# Fitting a helical minibinder to a Mucilaginibacter DUF5640 protein

The target is a DUF5640 domain-containing protein from Mucilaginibacter: MTRALLLIATVCFLSACTKTDVLDGSIFGKYELRATYGGFSYHYDKFSPGNGSIFQFKSDSTYNRYAGDAIAASGKYHIKITNTEGGVRYGTIAFNTSDYREAFRIKGDTITIGTTVTDGIASEYVKLK

The starting design is a minibinder of 63 residues: SIRRFYEFHASQSSDRSVRHNYEYYARRRENPGLSPLTGEAAAEERMLYEVYRAEYERRLRAQ

The predicted pose of the binder on its target:
Amino acid sequence: MTRALLLIATVCFLSACTKTDVLDGSIFGKYELRATYGGFSYHYDKFSPGNGSIFQFKSDSTYNRYAGDAIAASGKYHIKITNTEGGVRYGTIAFNTSDYREAFRIKGDTITIGTTVTDGIASEYVKLK
Amino acid sequence: SIRRFYEFHASQSSDRSVRHNYEYYARRRENPGLSPLTGEAAAEERMLYEVYRAEYERRLRAQ
């Protein structure tokens, strides 16, 4: 009885400590702009694949923004996920030292930054390889 | 620079979208109650206004 309980606890602890668990939907990687929408008179603008407007999230909490092949901007980002429902993660994102937080949503390989609430503009990016 | 990023973004946008963004940021710039941003966020919004105004004017000159 006692030894079986110790073995179960050890097995559970080892299983909990494995490093093979790779999180699905990791946000790290490059994302290319596909749409912007919203504003005072609601507008939807589409962007073709290969357009070169790219946002990259790195695991060290830094980002790059690309204009074609060139890095046009870099900085730090902070994402806070506040709710997850139906395979969609909702939260906020802030950049650099700003205390301004934008709405953030990720669903599969698509992220959305911003919101159309109060006439805002949202930007939708789709993950590249 | 971040300005280069936004200039590239604007260059990829339709004429209608450029006009819409210009009018959006112009309205917020002229009506501070619509955009109570401060610090870096406010500077970024002013830059977006300048970027879309320049692109809009450029397209008007091009026909």

The site on the target combines strands and loops. The strands present small side chains (Ser53, Ala67, Ala72), larger hydrophobic ones (Leu33, Phe47, Ile121) and charges of both signs (Asp45, Arg65, Glu102). The loops supply Asn51, Tyr100, Asp119 and a stretch from Gly38 to His43 that is rich in glycine and aromatic rings.

All structures and binding outcomes here are computed, and none has been measured. Each mutant is made from the best design so far, called the template, and compared with it. The first template is the starting design, whose three helices cannot be placed on the target with confidence.

## R4K

From what the model says, R4K likely diminishes binding. Lysine keeps the positive charge at this position in the binder's first helix but gives up arginine's broad guanidinium group. Neither design has a reliable pose, so contacts cannot explain the loss.

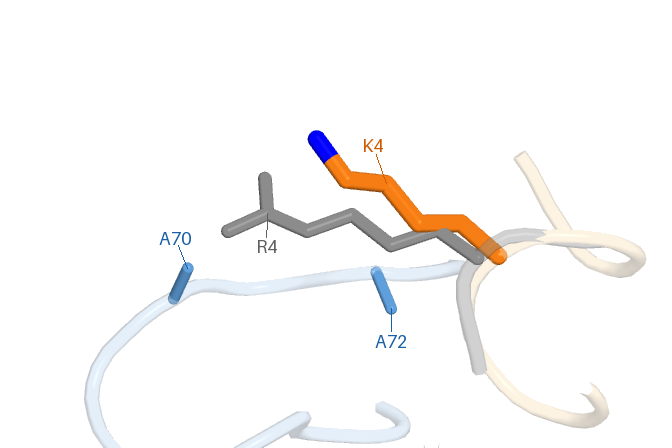
R4K near target Ala70 and Ala72, with the old side chain in gray, the new one in orange and target residues in blue. Each close-up shows one of several predicted models, with close polar atoms joined by dashes; the text follows the consensus of the predictions, so the two can differ.

## Y24F

With the template as the baseline, Y24F lowers predicted affinity. The change removes a hydroxyl from the binder's second helix and leaves the ring. This suggests that the hydroxyl is useful, although both poses are too uncertain to identify a partner for it.

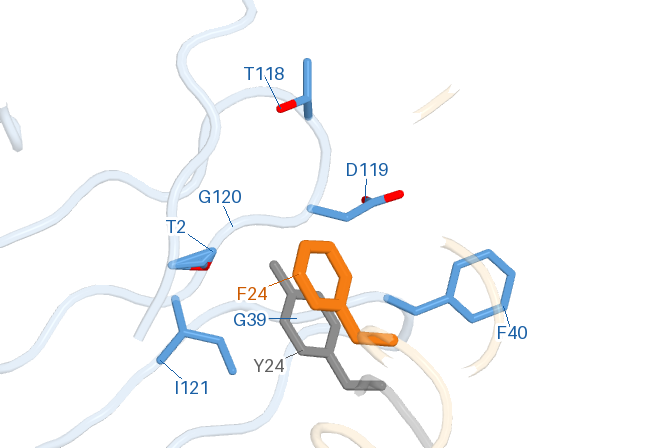
Y24F with target residues including Gly39, Phe40, Asp119 and Ile121.

## H20T+L34F+L37I+E40R

Modelled binding, given H20T+L34F+L37I+E40R, drops. The mutant puts a β-branched residue in the second helix, reshapes two hydrophobic side chains in the following loop and reverses a charge in the third helix. Its placement remains unresolved, and no single change can be blamed.

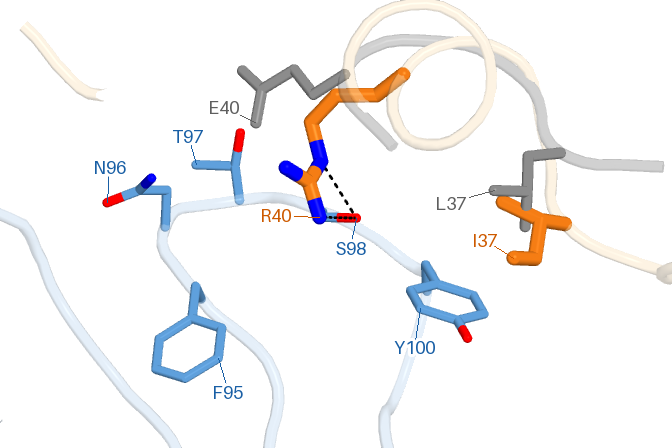
E40R and L37I with target Phe95, Asn96, Thr97, Ser98 and Tyr100.

## R4M

With R4M in place, predicted binding stays about level, and the starting design remains the template. There is still no dependable pose. Since neutral methionine is tolerated where lysine does worse, positive charge alone does not seem to be what binder position 4 needs.

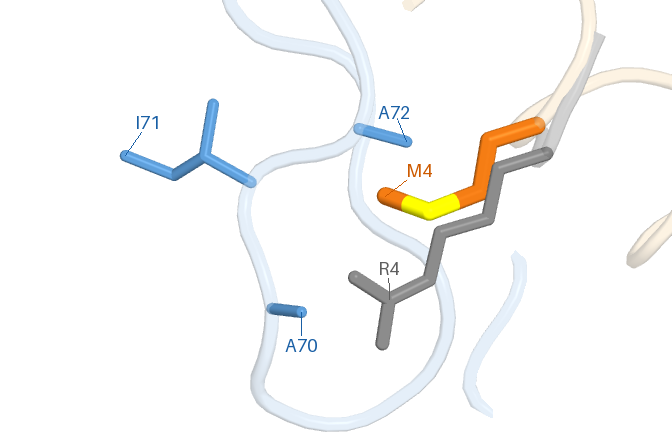
R4M beside target Ala70, Ile71 and Ala72.

## H9N

If H9N is made, binding is predicted to be better. The previously unplaced binder now takes a defined pose, with Asn9 of its first helix hydrogen-bonded to target Ser53. A compact amide can both donate and accept hydrogen bonds, and it may fit against this strand's short hydroxyl side chain more easily than a histidine ring does. This mutant becomes the template.

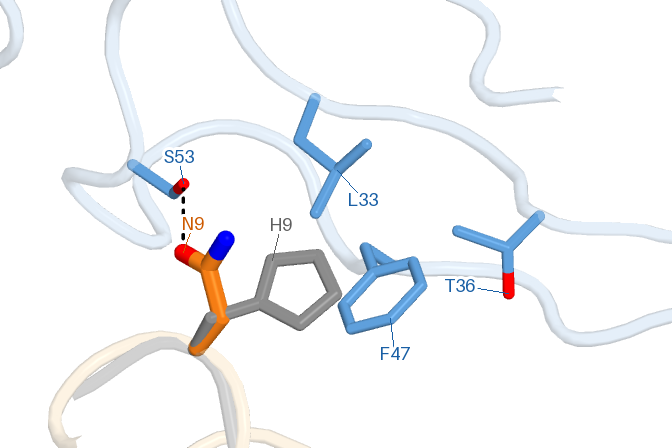
H9N among target Leu33, Thr36, Phe47 and Ser53.

## L37W

Once L37W is in the sequence, affinity is expected to be lower. Binder Leu37, in the loop between the second and third helices, rests against target Tyr100. With tryptophan there, the pose becomes uncertain. The rigid indole may be too large for the space that leucine fills.

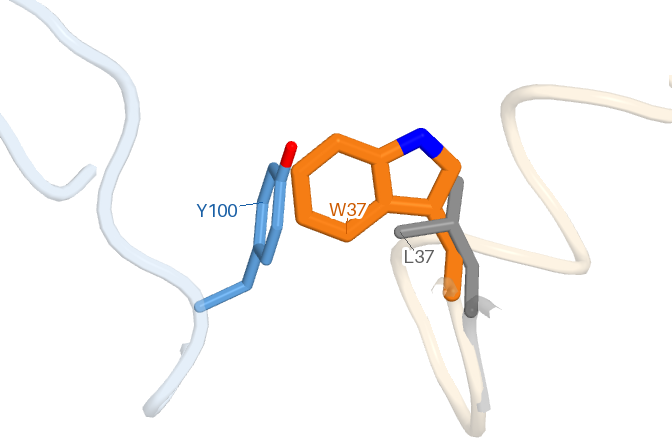
L37W laid onto the template's pose beside target Tyr100.

## S14W

According to the model, S14W likely diminishes binding greatly. Binder Ser14 lies in the short loop joining the first two helices and only grazes target Asp45, yet the mutant has no settled placement. A bulky ring may be a poor neighbor for that carboxylate, or it may disturb the turn that positions the helices.

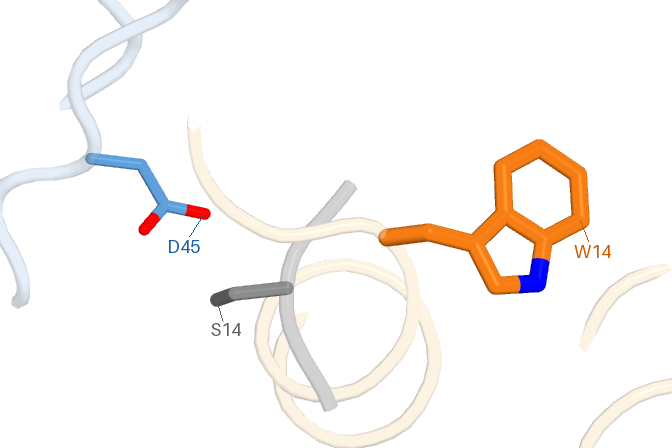
S14W overlaid on the template's pose near target Asp45.

## Y24R

Relative to the template, Y24R sharply lowers computed affinity. Binder Tyr24 lies against target Gly39, Phe40 and Ile121 and forms a hydrogen bond to the backbone of target Asp119. With arginine, no reliable pose survives. Arginine can donate hydrogen bonds, but its flexible, charged chain probably suits this nonpolar patch poorly. Together with Y24F, the result suggests that both ring and hydroxyl matter.

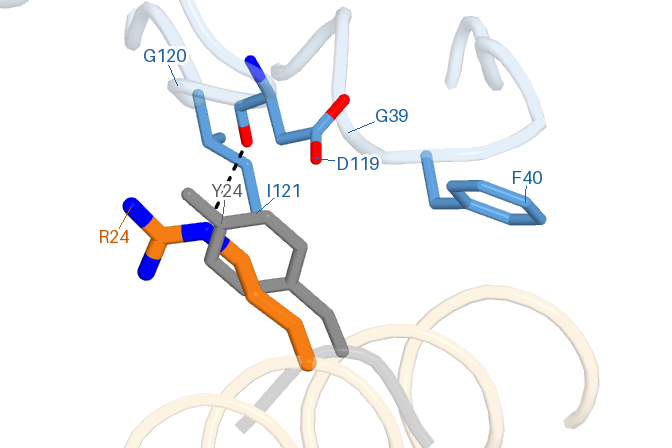
Y24R among target Gly39, Phe40, Asp119, Gly120 and Ile121.

## L37Y

Predicted binding, given L37Y, drops. Binder Leu37 meets target Tyr100, and tyrosine could in principle stack on that ring, but the mutant cannot be positioned with confidence. As with tryptophan, a large aromatic side chain appears to suit this loop less well than leucine.

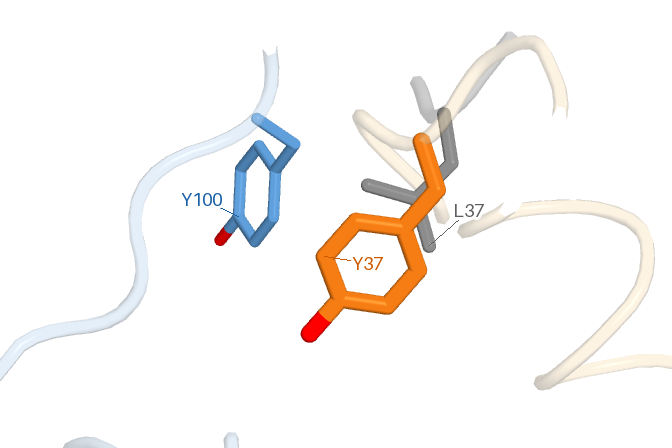
L37Y next to target Tyr100.

## S1L+Y6E+E40G+A41P

With S1L+Y6E+E40G+A41P in place, modelled binding falls steeply. In the template, binder Ser1 forms a backbone hydrogen bond with target Ala72, and binder Tyr6 brushes target Arg65. In the binder's third helix, Glu40 lightly touches target Thr97 and Ser98, while Ala41 sits against target Tyr100.

The mutant loses its defined pose. Glycine and proline side by side could destabilize the third helix, but their effect cannot be separated from those of the other changes.

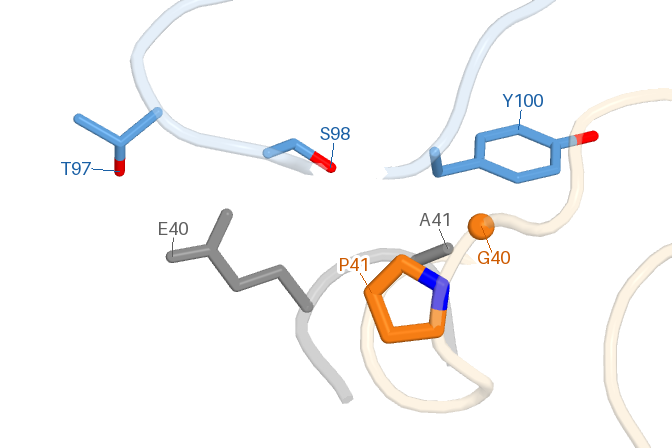
E40G and A41P laid onto the template's pose with target Thr97, Ser98 and Tyr100.

## S13A

If S13A is made, binding is expected to be comparable. Ser13, in the binder's first connecting loop, scarcely reaches target Phe47, whereas alanine settles its methyl group against the ring. This small hydrophobic contact brings no clear advantage, and the template keeps serine.

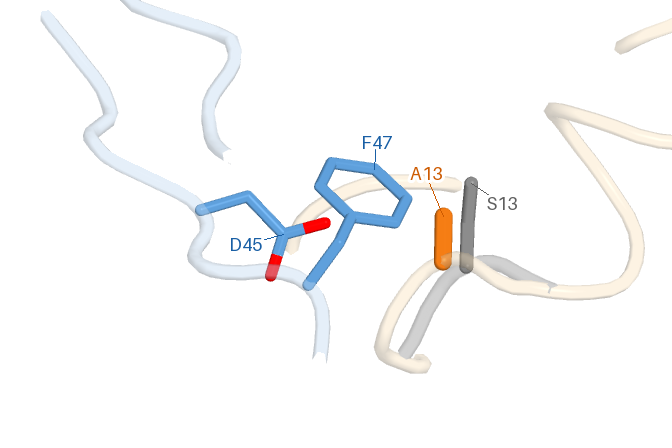
S13A with target Asp45 and Phe47.

## F8H+H20Y+R27F+E44R

Once F8H+H20Y+R27F+E44R is in the sequence, predicted affinity is much higher, and all four changes enter the template.

In the first helix, binder Phe8 covers target Gly52, Ser53 and Ala67. Histidine keeps a flat ring against the latter two and adds a hydrogen bond to the backbone of target Asn51. In the second helix, binder Tyr20 preserves the old histidine's packing with target His43 and also hydrogen-bonds to the backbone of target Gly38, Phe40 and Ser41. Loops often leave backbone groups free for such partners.

Binder Phe27 takes over arginine's contact with target Phe40, pairing one aromatic ring with another. In the third helix, binder Glu44 has no persistent partner, whereas Arg44 forms a salt bridge with target Glu102 and a hydrogen bond to target Tyr100.

Other binder residues adjust as well. Phe5 meets target Ser53, and Ser13 and Ser17 gain hydrogen bonds to target Asp45 and His43, respectively. Binder Leu34 and Leu37 lose their respective contacts with target Phe40 and Tyr100. The added polar pairing plausibly helps, but the gain can be credited only to the changes as a group.

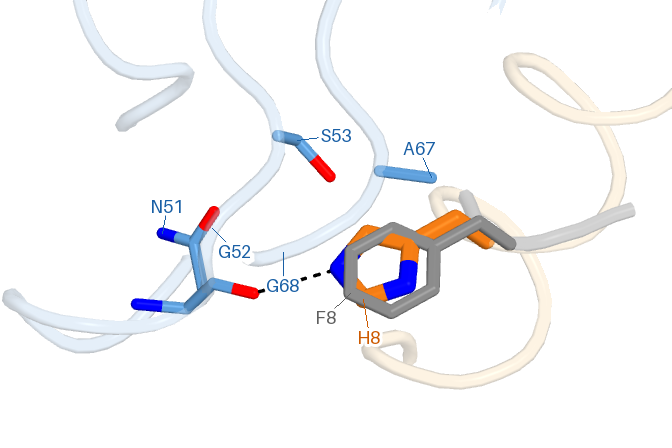
F8H among target Asn51, Gly52, Ser53, Ala67 and Gly68.

## R4M+Q12F+S13L+R16K

The model indicates that R4M+Q12F+S13L+R16K likely has little effect on binding. Binder Met4 keeps arginine's contact with target Ala72 and extends to target Ala67, while binder Phe12 touches target Phe47 and Asn51 as glutamine does. Binder Leu13 trades a hydrogen bond to target Asp45 for packing against that residue and target Phe47. Binder Lys16 lets go of target His43.

Elsewhere, binder Ile2, Asn21 and Ser35 gain hydrogen bonds, but binder Ser17 loses contacts with target His43 and Asp45. Gains and losses may cancel, and the template is unchanged.

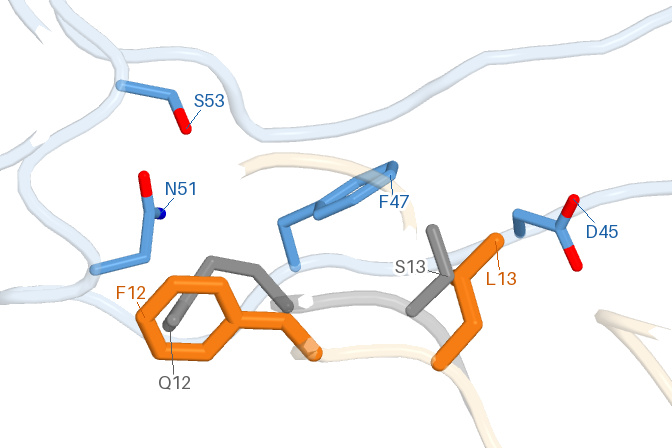
Q12F and S13L with target Asp45, Phe47, Asn51 and Ser53.

## R16E

Against the template, R16E raises predicted affinity, and the change is carried forward. Arginine and glutamate, near the start of the binder's second helix, both lie against target His43. A carboxylate may be the better neighbor if that histidine carries some positive charge, although no new bond between them appears.

Farther away, binder Phe5 gains target Tyr125, and binder Glu40 shifts its packing from target Ser98 to Tyr100. Binder Arg44 loses its hydrogen bond to target Tyr100 and approaches the like charge of target Arg65. These mixed shifts leave the cause of the gain open.

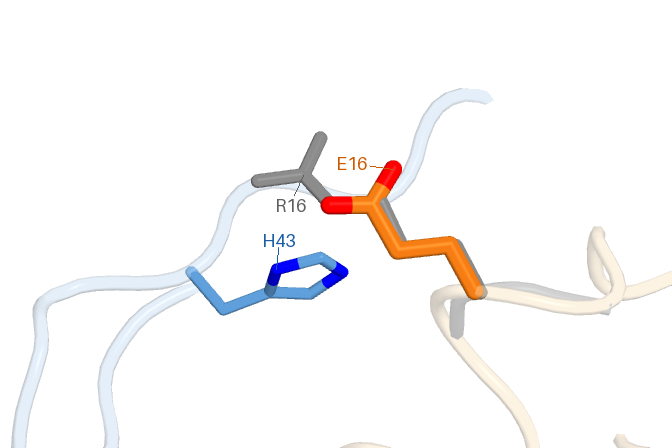
R16E beside target His43.

## S13P

Computed binding, given S13P, stays roughly level. Proline replaces binder Ser13's hydrogen bond to target Asp45 with packing against target Asp45 and Phe47. Binder Gln12 and Asn21 gain hydrogen bonds to target Ser53 and Asp45, respectively, while binder Phe5, Glu16 and Ser17 each lose some packing. This loop position again seems permissive, and serine stays.

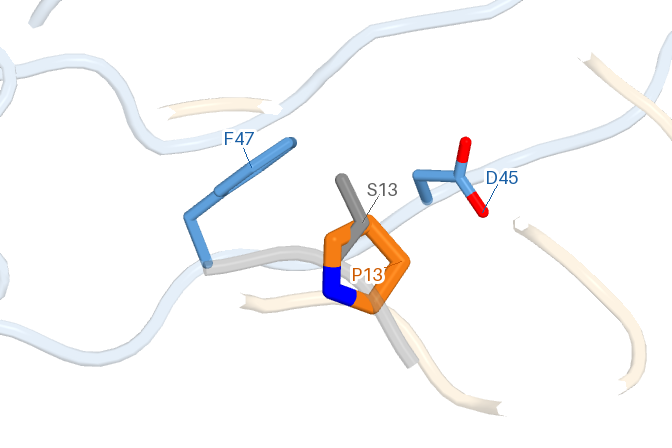
S13P near target Asp45 and Phe47.

## Y20H

With Y20H in place, predicted binding holds about steady. The restored histidine gives up tyrosine's hydrogen bonds to the backbone of target Gly38, Phe40 and Ser41. It still lies against target His43 and now hydrogen-bonds to it, while binder Ser17 loses its own bond to that residue.

Either polar ring appears to serve, which suggests that H20Y alone does not account for the large gain it accompanies. The template keeps Tyr20.

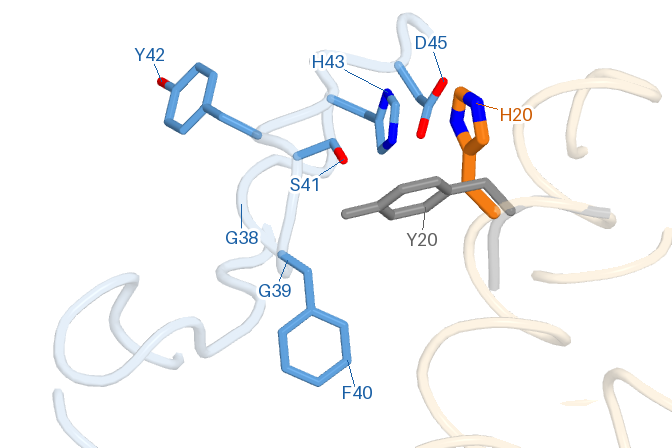
Y20H with the target loop from Gly38 to His43 and target Asp45.

## H8T

If H8T is made, binding is predicted to be far poorer. Binder His8 lies over target Ser53 and Ala67 and hydrogen-bonds to the backbone of target Asn51, whereas the threonine mutant has no trustworthy pose. Threonine is polar too, but it is shorter and less favorable in a helix. Both phenylalanine and histidine can support a defined pose, so a flat ring may be the important feature.

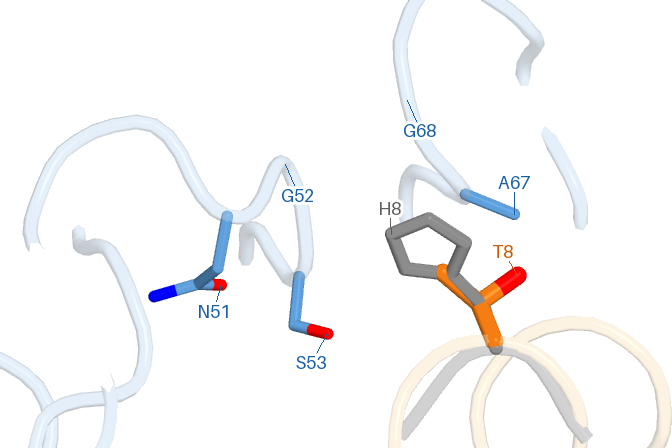
H8T overlaid on the template's pose with target Asn51, Gly52, Ser53, Ala67 and Gly68.

## S1I

Once S1I is in the sequence, affinity is expected to be much lower. The binder's first residue keeps its backbone hydrogen bond with target Ala72, and binder Ile2 gains contact with target Ala73. Binder Arg44 also moves clear of target Arg65.

However, binder Asn9 no longer rests on target Leu33, nor binder Glu40 on target Tyr100. A branched hydrophobic residue at the terminus may shift how the whole binder sits, but the contacts do not readily explain so large a loss.

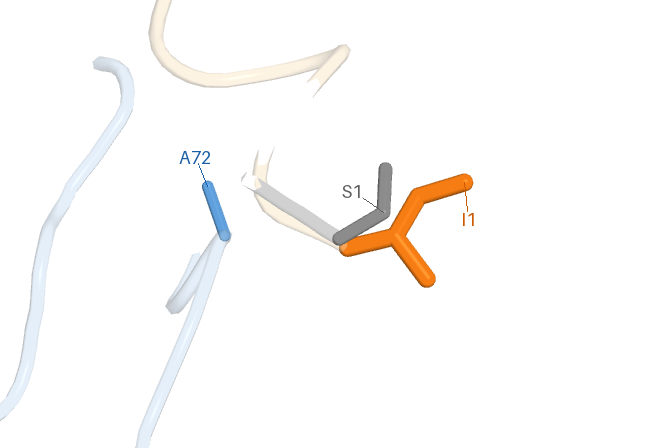
S1I beside target Ala72.

## S1N+Q12F+Y25D+E40L

By the model's account, S1N+Q12F+Y25D+E40L likely weakens binding severely. In the template, binder Ser1 pairs with the backbone of target Ala72, and binder Gln12 lies against target Phe47 and Asn51. Binder Tyr25 skims target Ile121, while binder Glu40 hydrogen-bonds to target Ser98 and leans on target Tyr100.

The mutant has no well-defined placement. Aspartate puts a charge near a hydrophobic side chain, and leucine cannot reproduce glutamate's hydrogen bond. Either could contribute, as could the altered terminus, but none is isolated here.

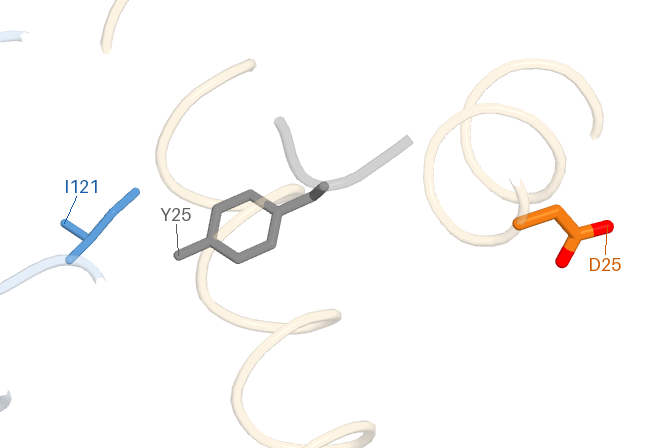
Y25D laid onto the template's pose next to target Ile121.

## The resulting design

The best design carries F8H+H9N+R16E+H20Y+R27F+E44R: SIRRFYEHNASQSSDESVRYNYEYYAFRRENPGLSPLTGEAAARERMLYEVYRAEYERRLRAQ

It has a confidently modelled interface and is predicted to bind far better than the starting design.

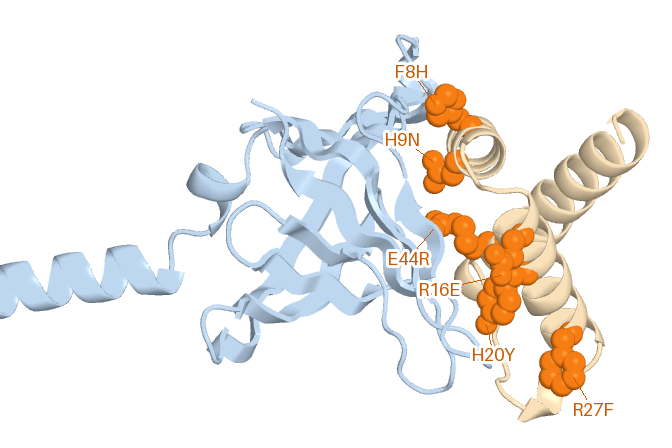
The whole final complex, with the target in pale blue, the binder in pale orange and side chains that differ from the start as orange spheres.

## What this target wants from a binder

Along the binder's first helix, the predictions favor polar side chains that fit closely against small target residues. Asparagine at position 9 pairs with target Ser53 and is enough to turn an uncertain pose into a defined one. Position 8 appears to need a flat ring over target Ser53 and Ala67, and histidine there also reaches the target backbone.

Along the second helix, they favor aromatic rings facing the target's loops. Position 24 prefers tyrosine, with its ring against target Gly39, Phe40 and Ile121 and a hydrogen bond to the backbone of target Asp119. Position 20 accepts tyrosine or histidine beside target His43, and position 16 does better with glutamate than with arginine. Binder Phe27 against target Phe40 and, in the third helix, binder Arg44 against target Glu102 belong to the favored design, though neither is tested alone. The same is true of binder Glu40 and Ala41, which meet target Tyr100.

Extra hydrophobic contact at binder positions 4 and 13 brings no clear predicted benefit. The predictions disfavor large aromatic residues at loop positions 14 and 37, isoleucine in place of Ser1, lysine at position 4 of the starting design, threonine at position 8, and the loss of either the ring or the hydroxyl of binder Tyr24.